Biochemist: A lone methionine sits among leucines and acidic side chains in this site on the YcgL domain-containing protein IPK77_01640, from Gammaproteobacteria. The binder is an antibody Fv.

The target sequence is MKLITQIYRSKKEEGMYLYVRKDEGLTRIPDDLLKLFGKPEPAMVLVLTPEKKLAHAKADVVIEQIEEKGFYLQLPPRDQQDQEAKTIRSKNSKLSG

The starting Fv is VH: EVQLVQSGAEVKKPGSSVKVSCKASGGTFRYYVISWVRQAPGQGLEWMGAIPLFNGGANYAQKFQGRVTITADESTSTAYMELSSLRSEDTAVYYCARGLLVTYYFEYWGQGTLVTVSS VL: NFMLTQPHSVSESPGKTVTISCTRSSGKIRRRFLQWYQQRPGSAPTTVIYEGTKRPSGVPDRFSGSIDSSSNSASLTISGLKTEDEADYYCQSYDFSKDRMIFGGGTKLTVL

A model of the two together, with the target as the first chain:
């Protein structure tokens, strides 16, 4: 499976990227998300396969989201990147009241 | 460590409004999203709406459009839900829950706020 | 504009296995957008399965999730059932056309 992917960069929200199917472009992006993202700047075109190595995401996840909703949104990195998994575990085990 | 701490229980008269707060601790990230979910006594979970912490556009369930206002204050990592024109069927526990802007599940839940509407 | 339908209640004995179903009424059920929450009496919900099959840290591996595309349903399976598993269980998904979260009606699990 190959997916020809257009990646856009946000000037407004530094470090935010949108990945879309090139032939669909931004047609399936919710209006509120486009307002947040601002003017999309083309960054690159990439051919994705499930096995492709990406620096910031798993390619199979990216492909699945593009197919399901028409886009994959890459958020800027957080200072506590592992905190999501640890935090869910801590919440499930620590909060009793 | 992240906790969602909600304001205390309230007793309200029919026709009034209630405003519940939800403060996230343990760090800030402007792309966190706070949802509001209520649960009437003996009933299931009912999604009311959501807002990103940077106070972008709020998103509301159709049932609550026109009666609910959801806001956020990024500087304090606090979201608010205000429900107006209260009636007895609005008696419920109101939960806040946190996710990310593009995730479609909740990472954390607040402790809940009981709102009782009685005459 | 879809609903998630769950059985109102299920029961099973300690040590046994129980399965709770969640059926989507229209449109295709999607693993990445299907969650399960546990709510013990008097407590806030907690996440036990996210993205159809994943367990958060701290959730025992006796909790598992699955998707059946042919019946358009998801299942939460709890093996080695313990009395502390007695709770209400909710599935949840997302309606992208309406931009809203959808909860199932909930299932009361009784451990006899």
């Amino acid at each position: 499976m190959k997916l020809i992917t257009q990646i856009y960069r946000s000037k407004k929200e530094e470090g935010m990227y949108l990945y879309v199917r090139k032939d669909e472009g931004l047609t399936r992006i919710p209006d509120d998300l486009l307002k947040l993202f601002g003017k999309p700047e083309p960054a690159m075109v990439l051919v994705l396969t499930p096995e492709k190595k990406l620096a910031h995401a798993k390619a199979d996840v990216v492909i699945e989201q593009i197919e399901e909703k028409g886009f994959y949104l890459q958020l800027p990195p957080r200072d506590q990147q592992d905190q999501e998994a640890k935090t869910i575990r801590s919440k499930n085990s620590k909060l009793s009241g | 460590e992240v906790q969602l701490v909600q304001s205390g229980a309230e007793v309200k008269k029919p026709g009034s409004s209630v405003k519940v707060s939800c403060k996230a601790s343990g760090g800030t990230f402007r792309y966190y999203v706070i949802s509001w979910v209520r649960q009437a006594p003996g009933q299931g979970l009912e999604w009311m709406g959501a807002i990103p912490l940077f106070n972008g556009g709020a998103n509301y369930a159709q049932k609550f459009q026109g009666r609910v206002t959801i806001t956020a204050d990024e500087s304090t990592s606090t979201a608010y839900m205000e429900l107006s024109s209260l009636r007895s069927e609005d008696t419920a526990v109101y939960y806040c829950a946190r996710g990310l802007l593009v995730t479609y599940y909740f990472e954390y839940w607040g402790q809940g706020t009981l709102v009782t509407v009685s005459s | 504009n879809f609903m998630l339908t769950q059985p109102h209640s299920v029961s099973e004995s300690p040590g046994k296995t129980v399965t709770i179903s969640c059926t989507r009424s229209s449109g295709k059920i999607r693993r990445r957008f299907l969650q399960w929450y546990q709510q013990r009496p008097g407590s806030a919900p907690t996440t036990v399965i996210y993205e159809g099959t994943k367990r958060p840290s701290g959730v025992p591996d006796r909790f598992s999730g699955s998707i059946d595309s042919s019946s358009n349903s998801a299942s939460l399976t709890i093996s080695g059932l313990k009395t502390e598993d007695e709770a209400d269980y909710y599935c949840q998904s997302y309606d992208f056309s309406k931009d809203r979260m959808i909860f199932g009606g909930g299932t009361k699990l009784t451990v006899l």

How should I read the results?

Structural biologist: Every complex here is a computed model, and every outcome is a prediction drawn from it, not a measurement. Binder residues carry HC or LC, for heavy or light chain, and are numbered sequentially along each chain; unprefixed residues are the target's. Each step is compared with the parent, the best design so far.

Biochemist: The first change is LC R32N, in CDR-L1, where the arginine lies against Val61 and forms a salt bridge with Glu64. What happens?

Structural biologist: The predicted effect is positive, and this becomes the parent. LC Asn32 keeps both neighbours and hydrogen-bonds to Glu64, while the pose shifts and LC Arg31 pairs with Asp60. A shorter side chain may let the loop settle better against this helix.

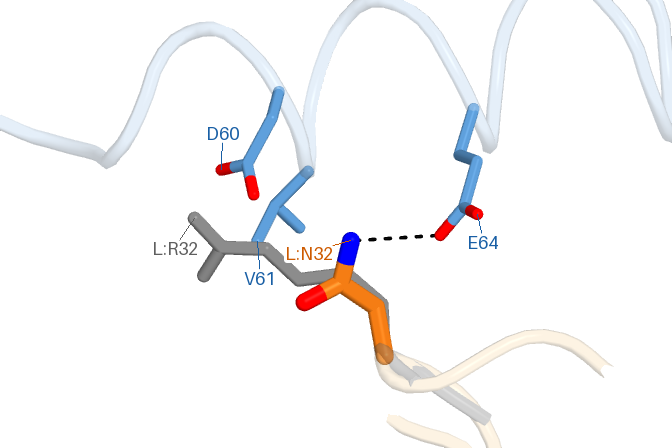
LC R32N near Asp60, Val61 and Glu64, with the old side chain gray and overlaid on the new pose, the new one orange and target residues blue. These views use one predicted model apiece and draw its polar contacts as dashes; the text goes by what most predictions agree on, which may be fewer bonds.

Biochemist: What about HC Y31W/Y32W/F54M with LC R31W? HC Tyr31 bonds to Glu13 and touches Met16, Leu75 and Pro76, among others. HC Tyr32 grazes Arg78, HC Phe54 meets Leu36, and LC Arg31 pairs with Asp60.

Structural biologist: The predicted effect is strongly negative. No reliable pose emerges, so I cannot describe new contacts or blame a particular change.

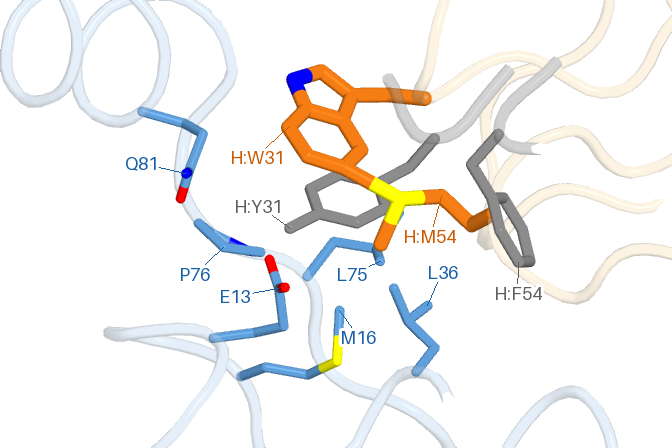
HC Y31W/F54M overlaid on the parent's pose, near Glu13, Met16, Leu36 and Leu75.

Biochemist: And HC V102N, in CDR-H3? The valine rests on the strand residues Leu73 and Leu75.

Structural biologist: It has a large positive predicted effect and is carried forward. In a shifted pose, HC Asn102 still touches both leucines, but also hydrogen-bonds to the Leu73 backbone and, through its own backbone, to Gln65. Its amide probably satisfies a strand backbone group that valine's side chain cannot.

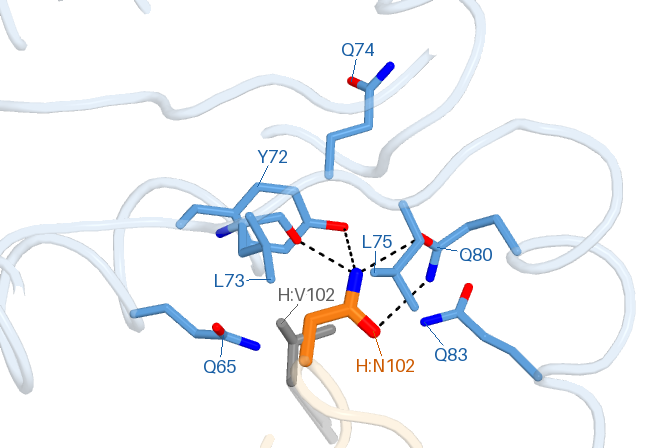
HC V102N near Gln65, Leu73 and Leu75, with the old binder overlaid on the new pose.

Biochemist: HC Arg30, in CDR-H1, forms a salt bridge with Glu13. What does HC R30K do?

Structural biologist: The predicted effect is neutral, so the parent stays. Lysine makes the same bridge, suggesting that either positive side chain serves.

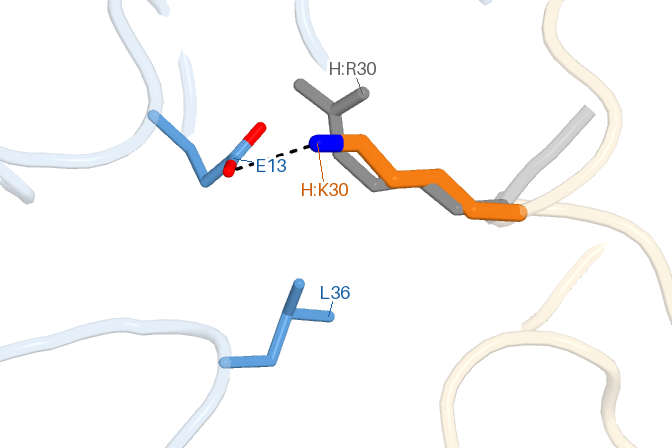
HC R30K beside Glu13 and Leu36.

Biochemist: Consider HC L100S/N102V/E107L with LC K28S. HC Leu100 touches Leu75 and Gln83, HC Asn102 bonds to the strand, HC Glu107 meets Ala85, and LC Lys28 has no steady partner.

Structural biologist: Together they have a strongly negative predicted effect. HC Ser100 loses Leu75, HC Val102 loses the hydrogen bonds, and HC Leu107 lies against Glu84 and Ile88. A poorer fit along the strand is plausible, though no change is isolated.

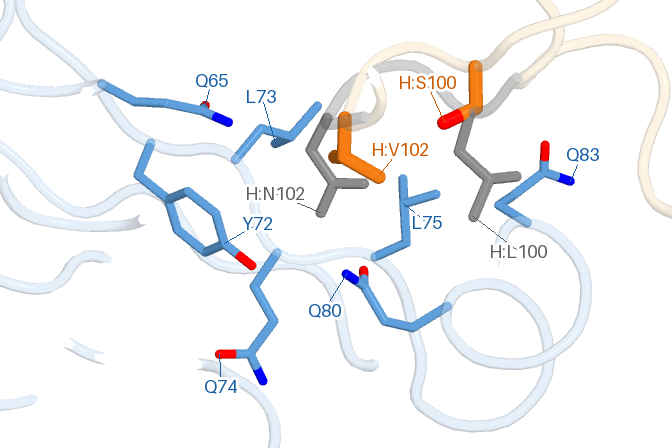
HC L100S/N102V near Gln65, Leu73, Leu75 and Gln83.

Biochemist: How about HC N102R/Y104F with LC N32D/S57D? The old residues all make hydrogen bonds: HC Asn102 to Gln65 and Leu73, HC Tyr104 to Lys69, LC Asn32 to Asp60 and Glu64, and the LC Ser57 backbone to Thr87.

Structural biologist: The predicted effect is large and negative, with no dependable pose to inspect. Crowding at the strand or repulsion from the acidic helix could contribute, but both are conjecture.

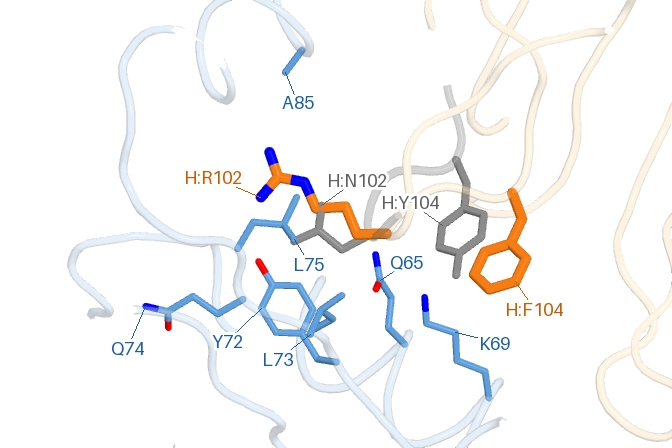
HC N102R/Y104F with Gln65, Lys69, Leu73 and Leu75.

Biochemist: HC Thr103 sits against Gln83. What comes of HC T103R?

Structural biologist: Essentially no predicted effect, and the parent is retained. The arginine reaches Glu84 as the pose moves, but that salt bridge may only repay the cost of taking charged groups out of water.

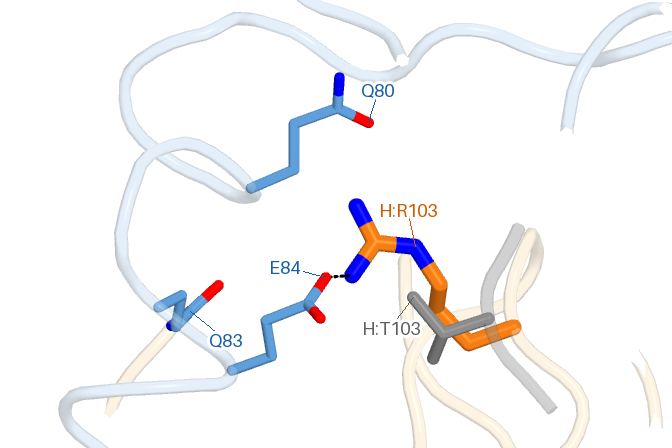
HC T103R near Gln80, Gln83 and Glu84.

Biochemist: And HC Y31R? The tyrosine bonds to Glu13 and lies against Met16, Leu75, Pro76 and Asp79.

Structural biologist: Here the predicted effect is strongly negative. Arginine bridges to Glu13 and Asp79 but gives up Met16 and Leu75, and HC Arg30 loses its own bridge. Charge pairing apparently cannot replace a ring on this hydrophobic patch.

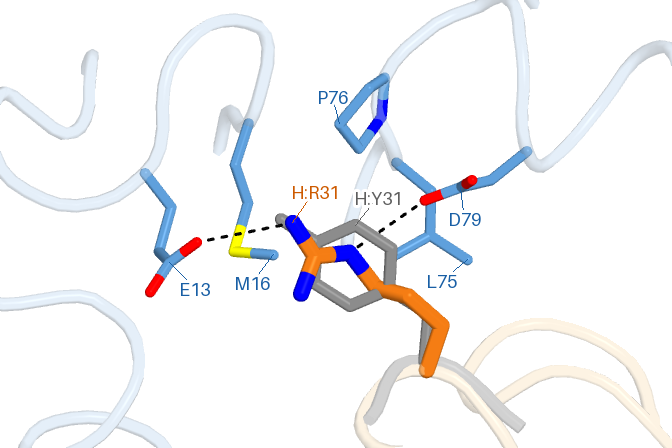
HC Y31R among Glu13, Met16, Leu75, Pro76 and Asp79.

Biochemist: Take HC L53F/N102V/E107G with LC N32R. HC Leu53 has no stable contact, HC Glu107 touches Ala85, and the asparagines bond to the strand and the acidic helix.

Structural biologist: A large negative effect is predicted. HC Phe53 finds no partner, HC Val102 loses the hydrogen bonds, HC Gly107 only grazes the target, and LC Arg32 pairs with Asp60. Undoing both earlier gains is the likely cause.

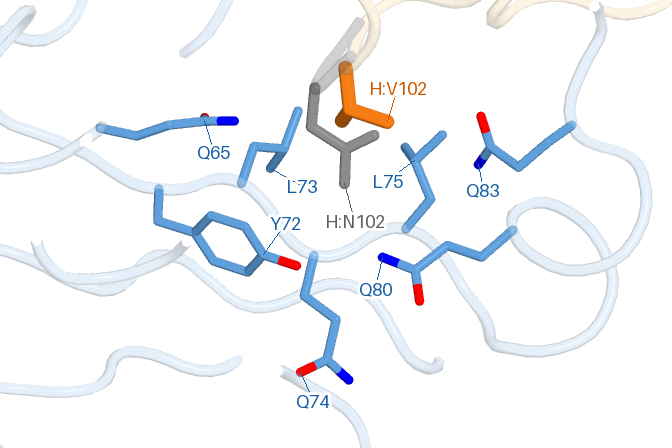
HC N102V beside Gln65, Leu73 and Leu75.

Biochemist: What of HC Y105E with LC N32D/E51Q/P56N? HC Tyr105 bonds to the Gln83 backbone, and LC Asn32 to Asp60 and Glu64. LC Glu51 skims Val61, and LC Pro56 skims Ala85 and Thr87.

Structural biologist: This step's predicted effect is strongly negative. LC Asp32 loses those bonds and sits near the like-charged Asp60, while the other new residues make no lasting contact. Repulsion may contribute, although the changes cannot be separated.

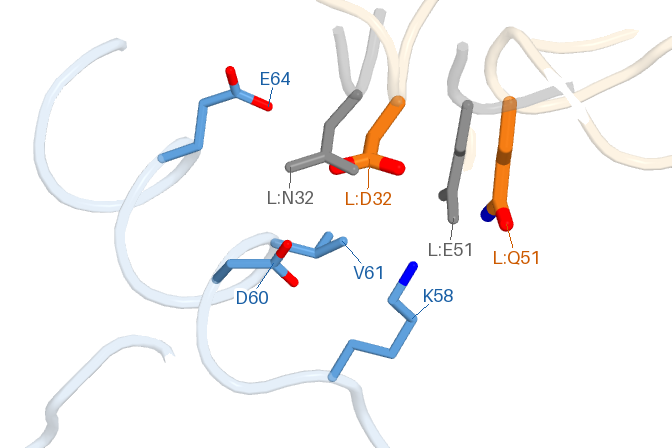
LC N32D/E51Q near Lys58, Asp60, Val61 and Glu64.

Biochemist: HC Tyr108 only brushes Asp82 and Lys86. Does HC Y108F matter?

Structural biologist: The predicted effect is negligible, so it is not kept. Phenylalanine brushes Asn92 in a shifted pose, and the hydroxyl seems dispensable at this fringe.

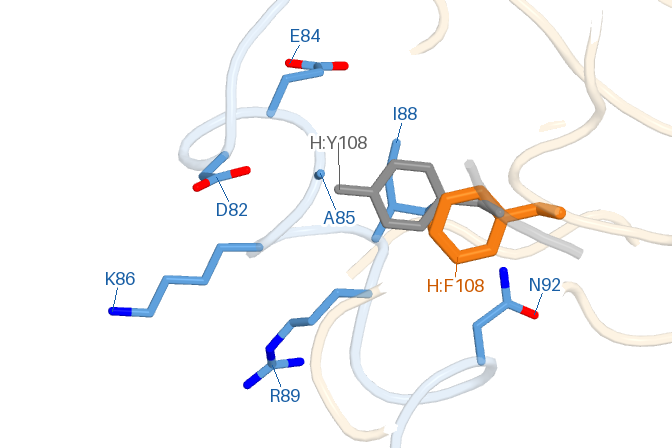
HC Y108F with Asp82, Lys86 and Asn92.

Biochemist: And LC S57Q, in CDR-L2, where the serine's backbone bonds to Thr87?

Structural biologist: The parent stays, as the predicted effect is neutral. The bond disappears and glutamine just reaches Ile88, so that bond probably contributes little.

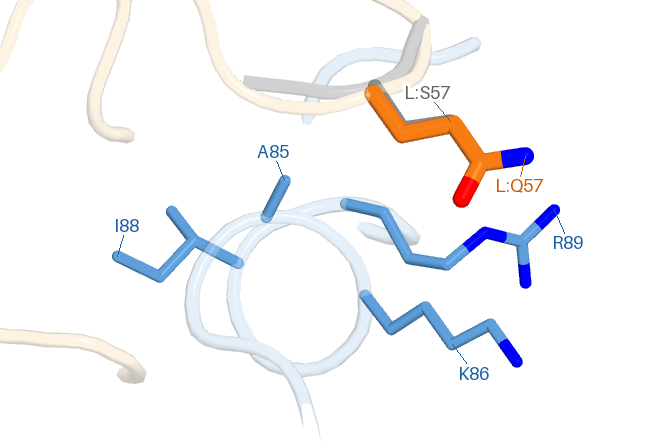
LC S57Q near Ala85, Lys86 and Ile88, with the old binder overlaid on the new pose.

Biochemist: HC N102Q lengthens the residue that bonds to Gln65 and the Leu73 backbone. What follows?

Structural biologist: A strongly negative predicted effect. Glutamine still touches Leu73 and Leu75, but bonds to Lys69 instead, and the pose shifts. An amide alone seems insufficient; it apparently needs asparagine's length to meet the strand backbone.

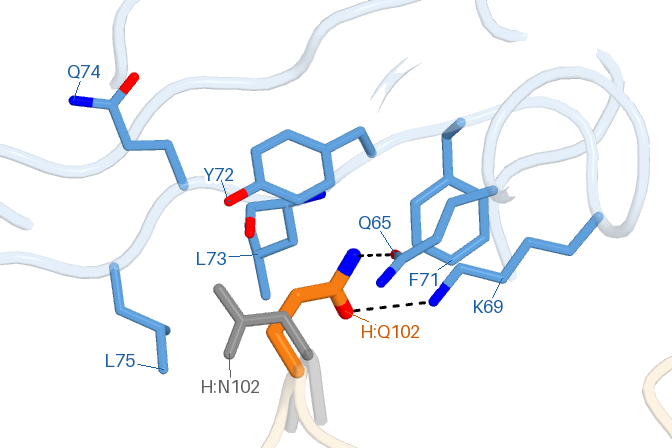
HC N102Q near Gln65, Lys69, Leu73 and Leu75.

Biochemist: What about HC L100V, where the leucine rests on Leu75 and Gln83?

Structural biologist: The predicted effect is negative. Valine hardly reaches Leu75 or Arg78, and as the pose moves, HC Phe54 leaves Asp32 and Leu33. Valine is probably too short to fill the space.

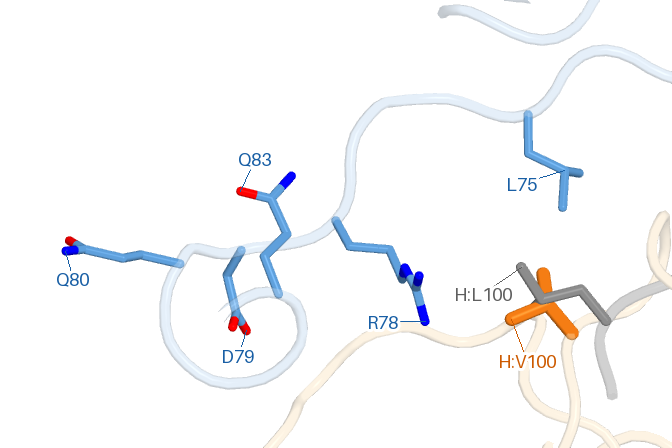
HC L100V beside Leu75, Arg78 and Gln83.

Biochemist: Consider HC R30K/N55S/G57K/T103R. HC Arg30 pairs with Glu13, and HC Thr103 touches Gln83. In CDR-H2, HC Asn55 bonds to Asp32, while HC Gly57 has no steady partner.

Structural biologist: The predicted effect is positive, and all four changes enter the parent. HC Lys30 keeps Glu13, HC Ser55 touches Asp32, HC Lys57 forms a salt bridge with Asp32, and HC Arg103 grazes Gln80. Since HC R30K and HC T103R are each neutral alone, the CDR-H2 pair is a plausible source, but nothing isolates it.

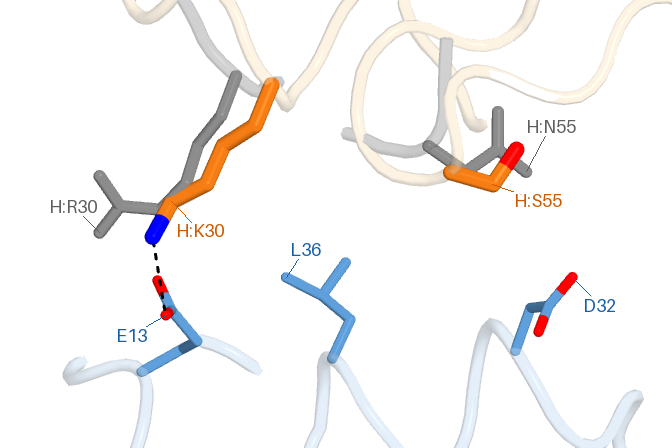
HC R30K/N55S with Glu13, Asp32 and Leu36.

Biochemist: And HC K30N/Y31N/L101V with LC F33T? HC Lys30 and HC Tyr31 engage Glu13, with the ring also covering Met16, Leu75 and Pro76. HC Leu101 touches Leu73, and LC Phe33 lies on Glu64 and Gln65.

Structural biologist: Their predicted effect is large and negative. HC Asn30 moves to Leu36, HC Asn31 touches Leu75 and bonds to Asp79, HC Val101 switches to Leu75, and LC Thr33 scarcely meets Glu64. Losing Glu13 and aromatic packing together probably explains it.

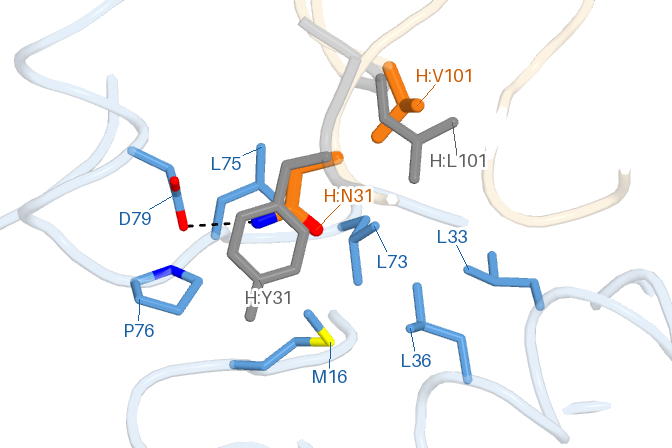
HC Y31N/L101V near Met16, Leu73, Leu75 and Asp79.

Biochemist: How does HC F54Y/L100F/Y105D/E107L fare? HC Phe54 covers Asp32, Leu33 and Leu36, and HC Leu100 meets Leu75 and Gln80. HC Tyr105 now lacks a stable contact, and HC Glu107 skims Gln83.

Structural biologist: A negative effect is predicted. HC Tyr54 keeps the same neighbours, HC Phe100 retains only Leu75, HC Asp105 stays unengaged, and HC Leu107 meets Ala85. HC Asn102 loses a bond it makes to Tyr72 in the parent, so the combination may unsettle CDR-H3.

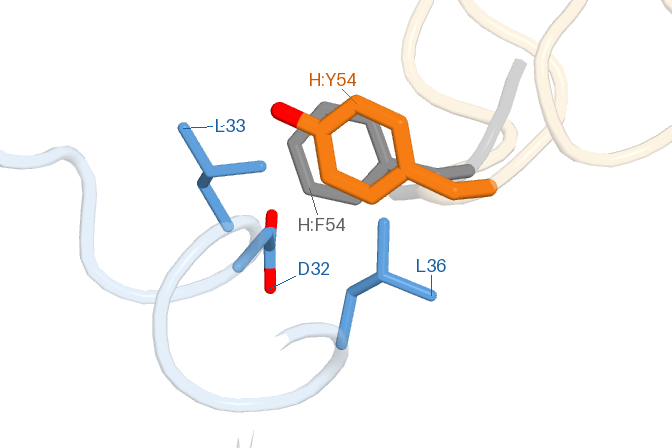
HC F54Y beside Asp32, Leu33 and Leu36.

Biochemist: What about HC K30R/L53F/N102V with LC R30G? HC Lys30 pairs with Glu13, HC Leu53 has no steady partner, and HC Asn102 bonds to Gln65, Tyr72, Leu73 and Gln80. LC Arg30 bridges to Glu67 and Glu68.

Structural biologist: The predicted effect is negative. HC Arg30 keeps Glu13 and HC Phe53 stays unengaged, but HC Val102 merely rests on Phe71 and Leu73, and LC Gly30 only grazes Glu64. The lost hydrogen bonds and salt bridges are the likely cost.

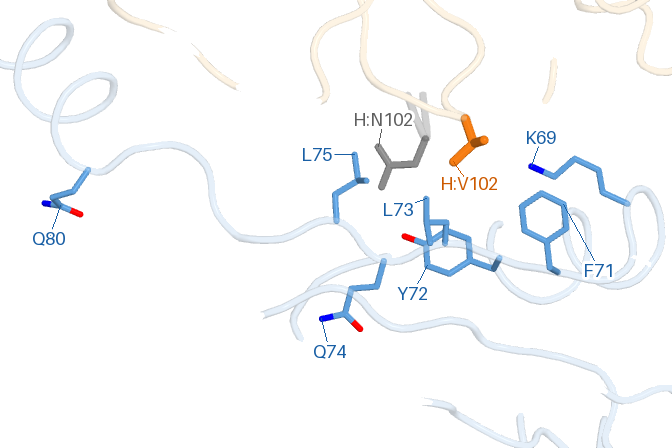
HC N102V near Phe71, Tyr72, Leu73 and Gln80.

Biochemist: Which design comes out best overall?

Structural biologist: The one carrying HC R30K/N55S/G57K/V102N/T103R and LC R32N. Its predicted binding is far better than that of the starting Fv, and its interface is modelled with confidence.

Its sequence is VH: EVQLVQSGAEVKKPGSSVKVSCKASGGTFKYYVISWVRQAPGQGLEWMGAIPLFSGKANYAQKFQGRVTITADESTSTAYMELSSLRSEDTAVYYCARGLLNRYYFEYWGQGTLVTVSS VL: NFMLTQPHSVSESPGKTVTISCTRSSGKIRRNFLQWYQQRPGSAPTTVIYEGTKRPSGVPDRFSGSIDSSSNSASLTISGLKTEDEADYYCQSYDFSKDRMIFGGGTKLTVL

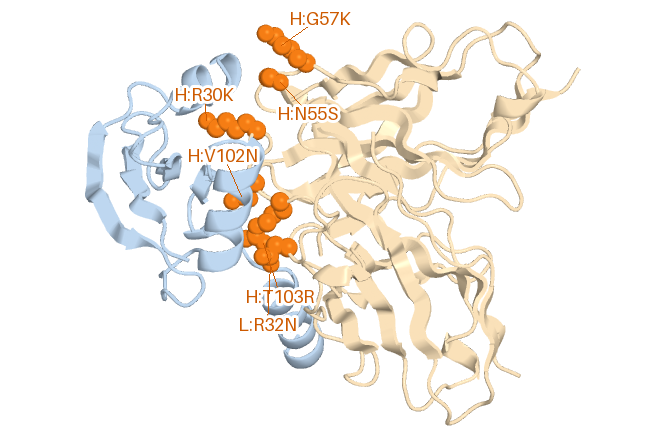
The whole final complex, with the target pale blue, the binder pale orange and side chains that differ from the start as orange spheres.

Biochemist: So what does this target want from a binder?

Structural biologist: The predictions favor asparagine at HC 102, bonding to the Leu73 backbone, with leucine at HC 100 against Leu75 and tyrosine at HC 31 spanning Glu13 and the Met16 patch. Around that core they favor partners for the acidic residues: a neutral amide at LC 32 and either lysine or arginine at HC 30. The best model also pairs HC Lys57, LC Arg30 and LC Arg31 with carboxylates and lays HC Phe54 on Leu33 and Leu36, though none of these is tested alone.

They disfavor valine or glutamine at HC 102, shortening HC Leu100, and trading the HC Tyr31 ring for a charge. Aspartate at LC 32 also looks unfavorable, although it appears only alongside other changes.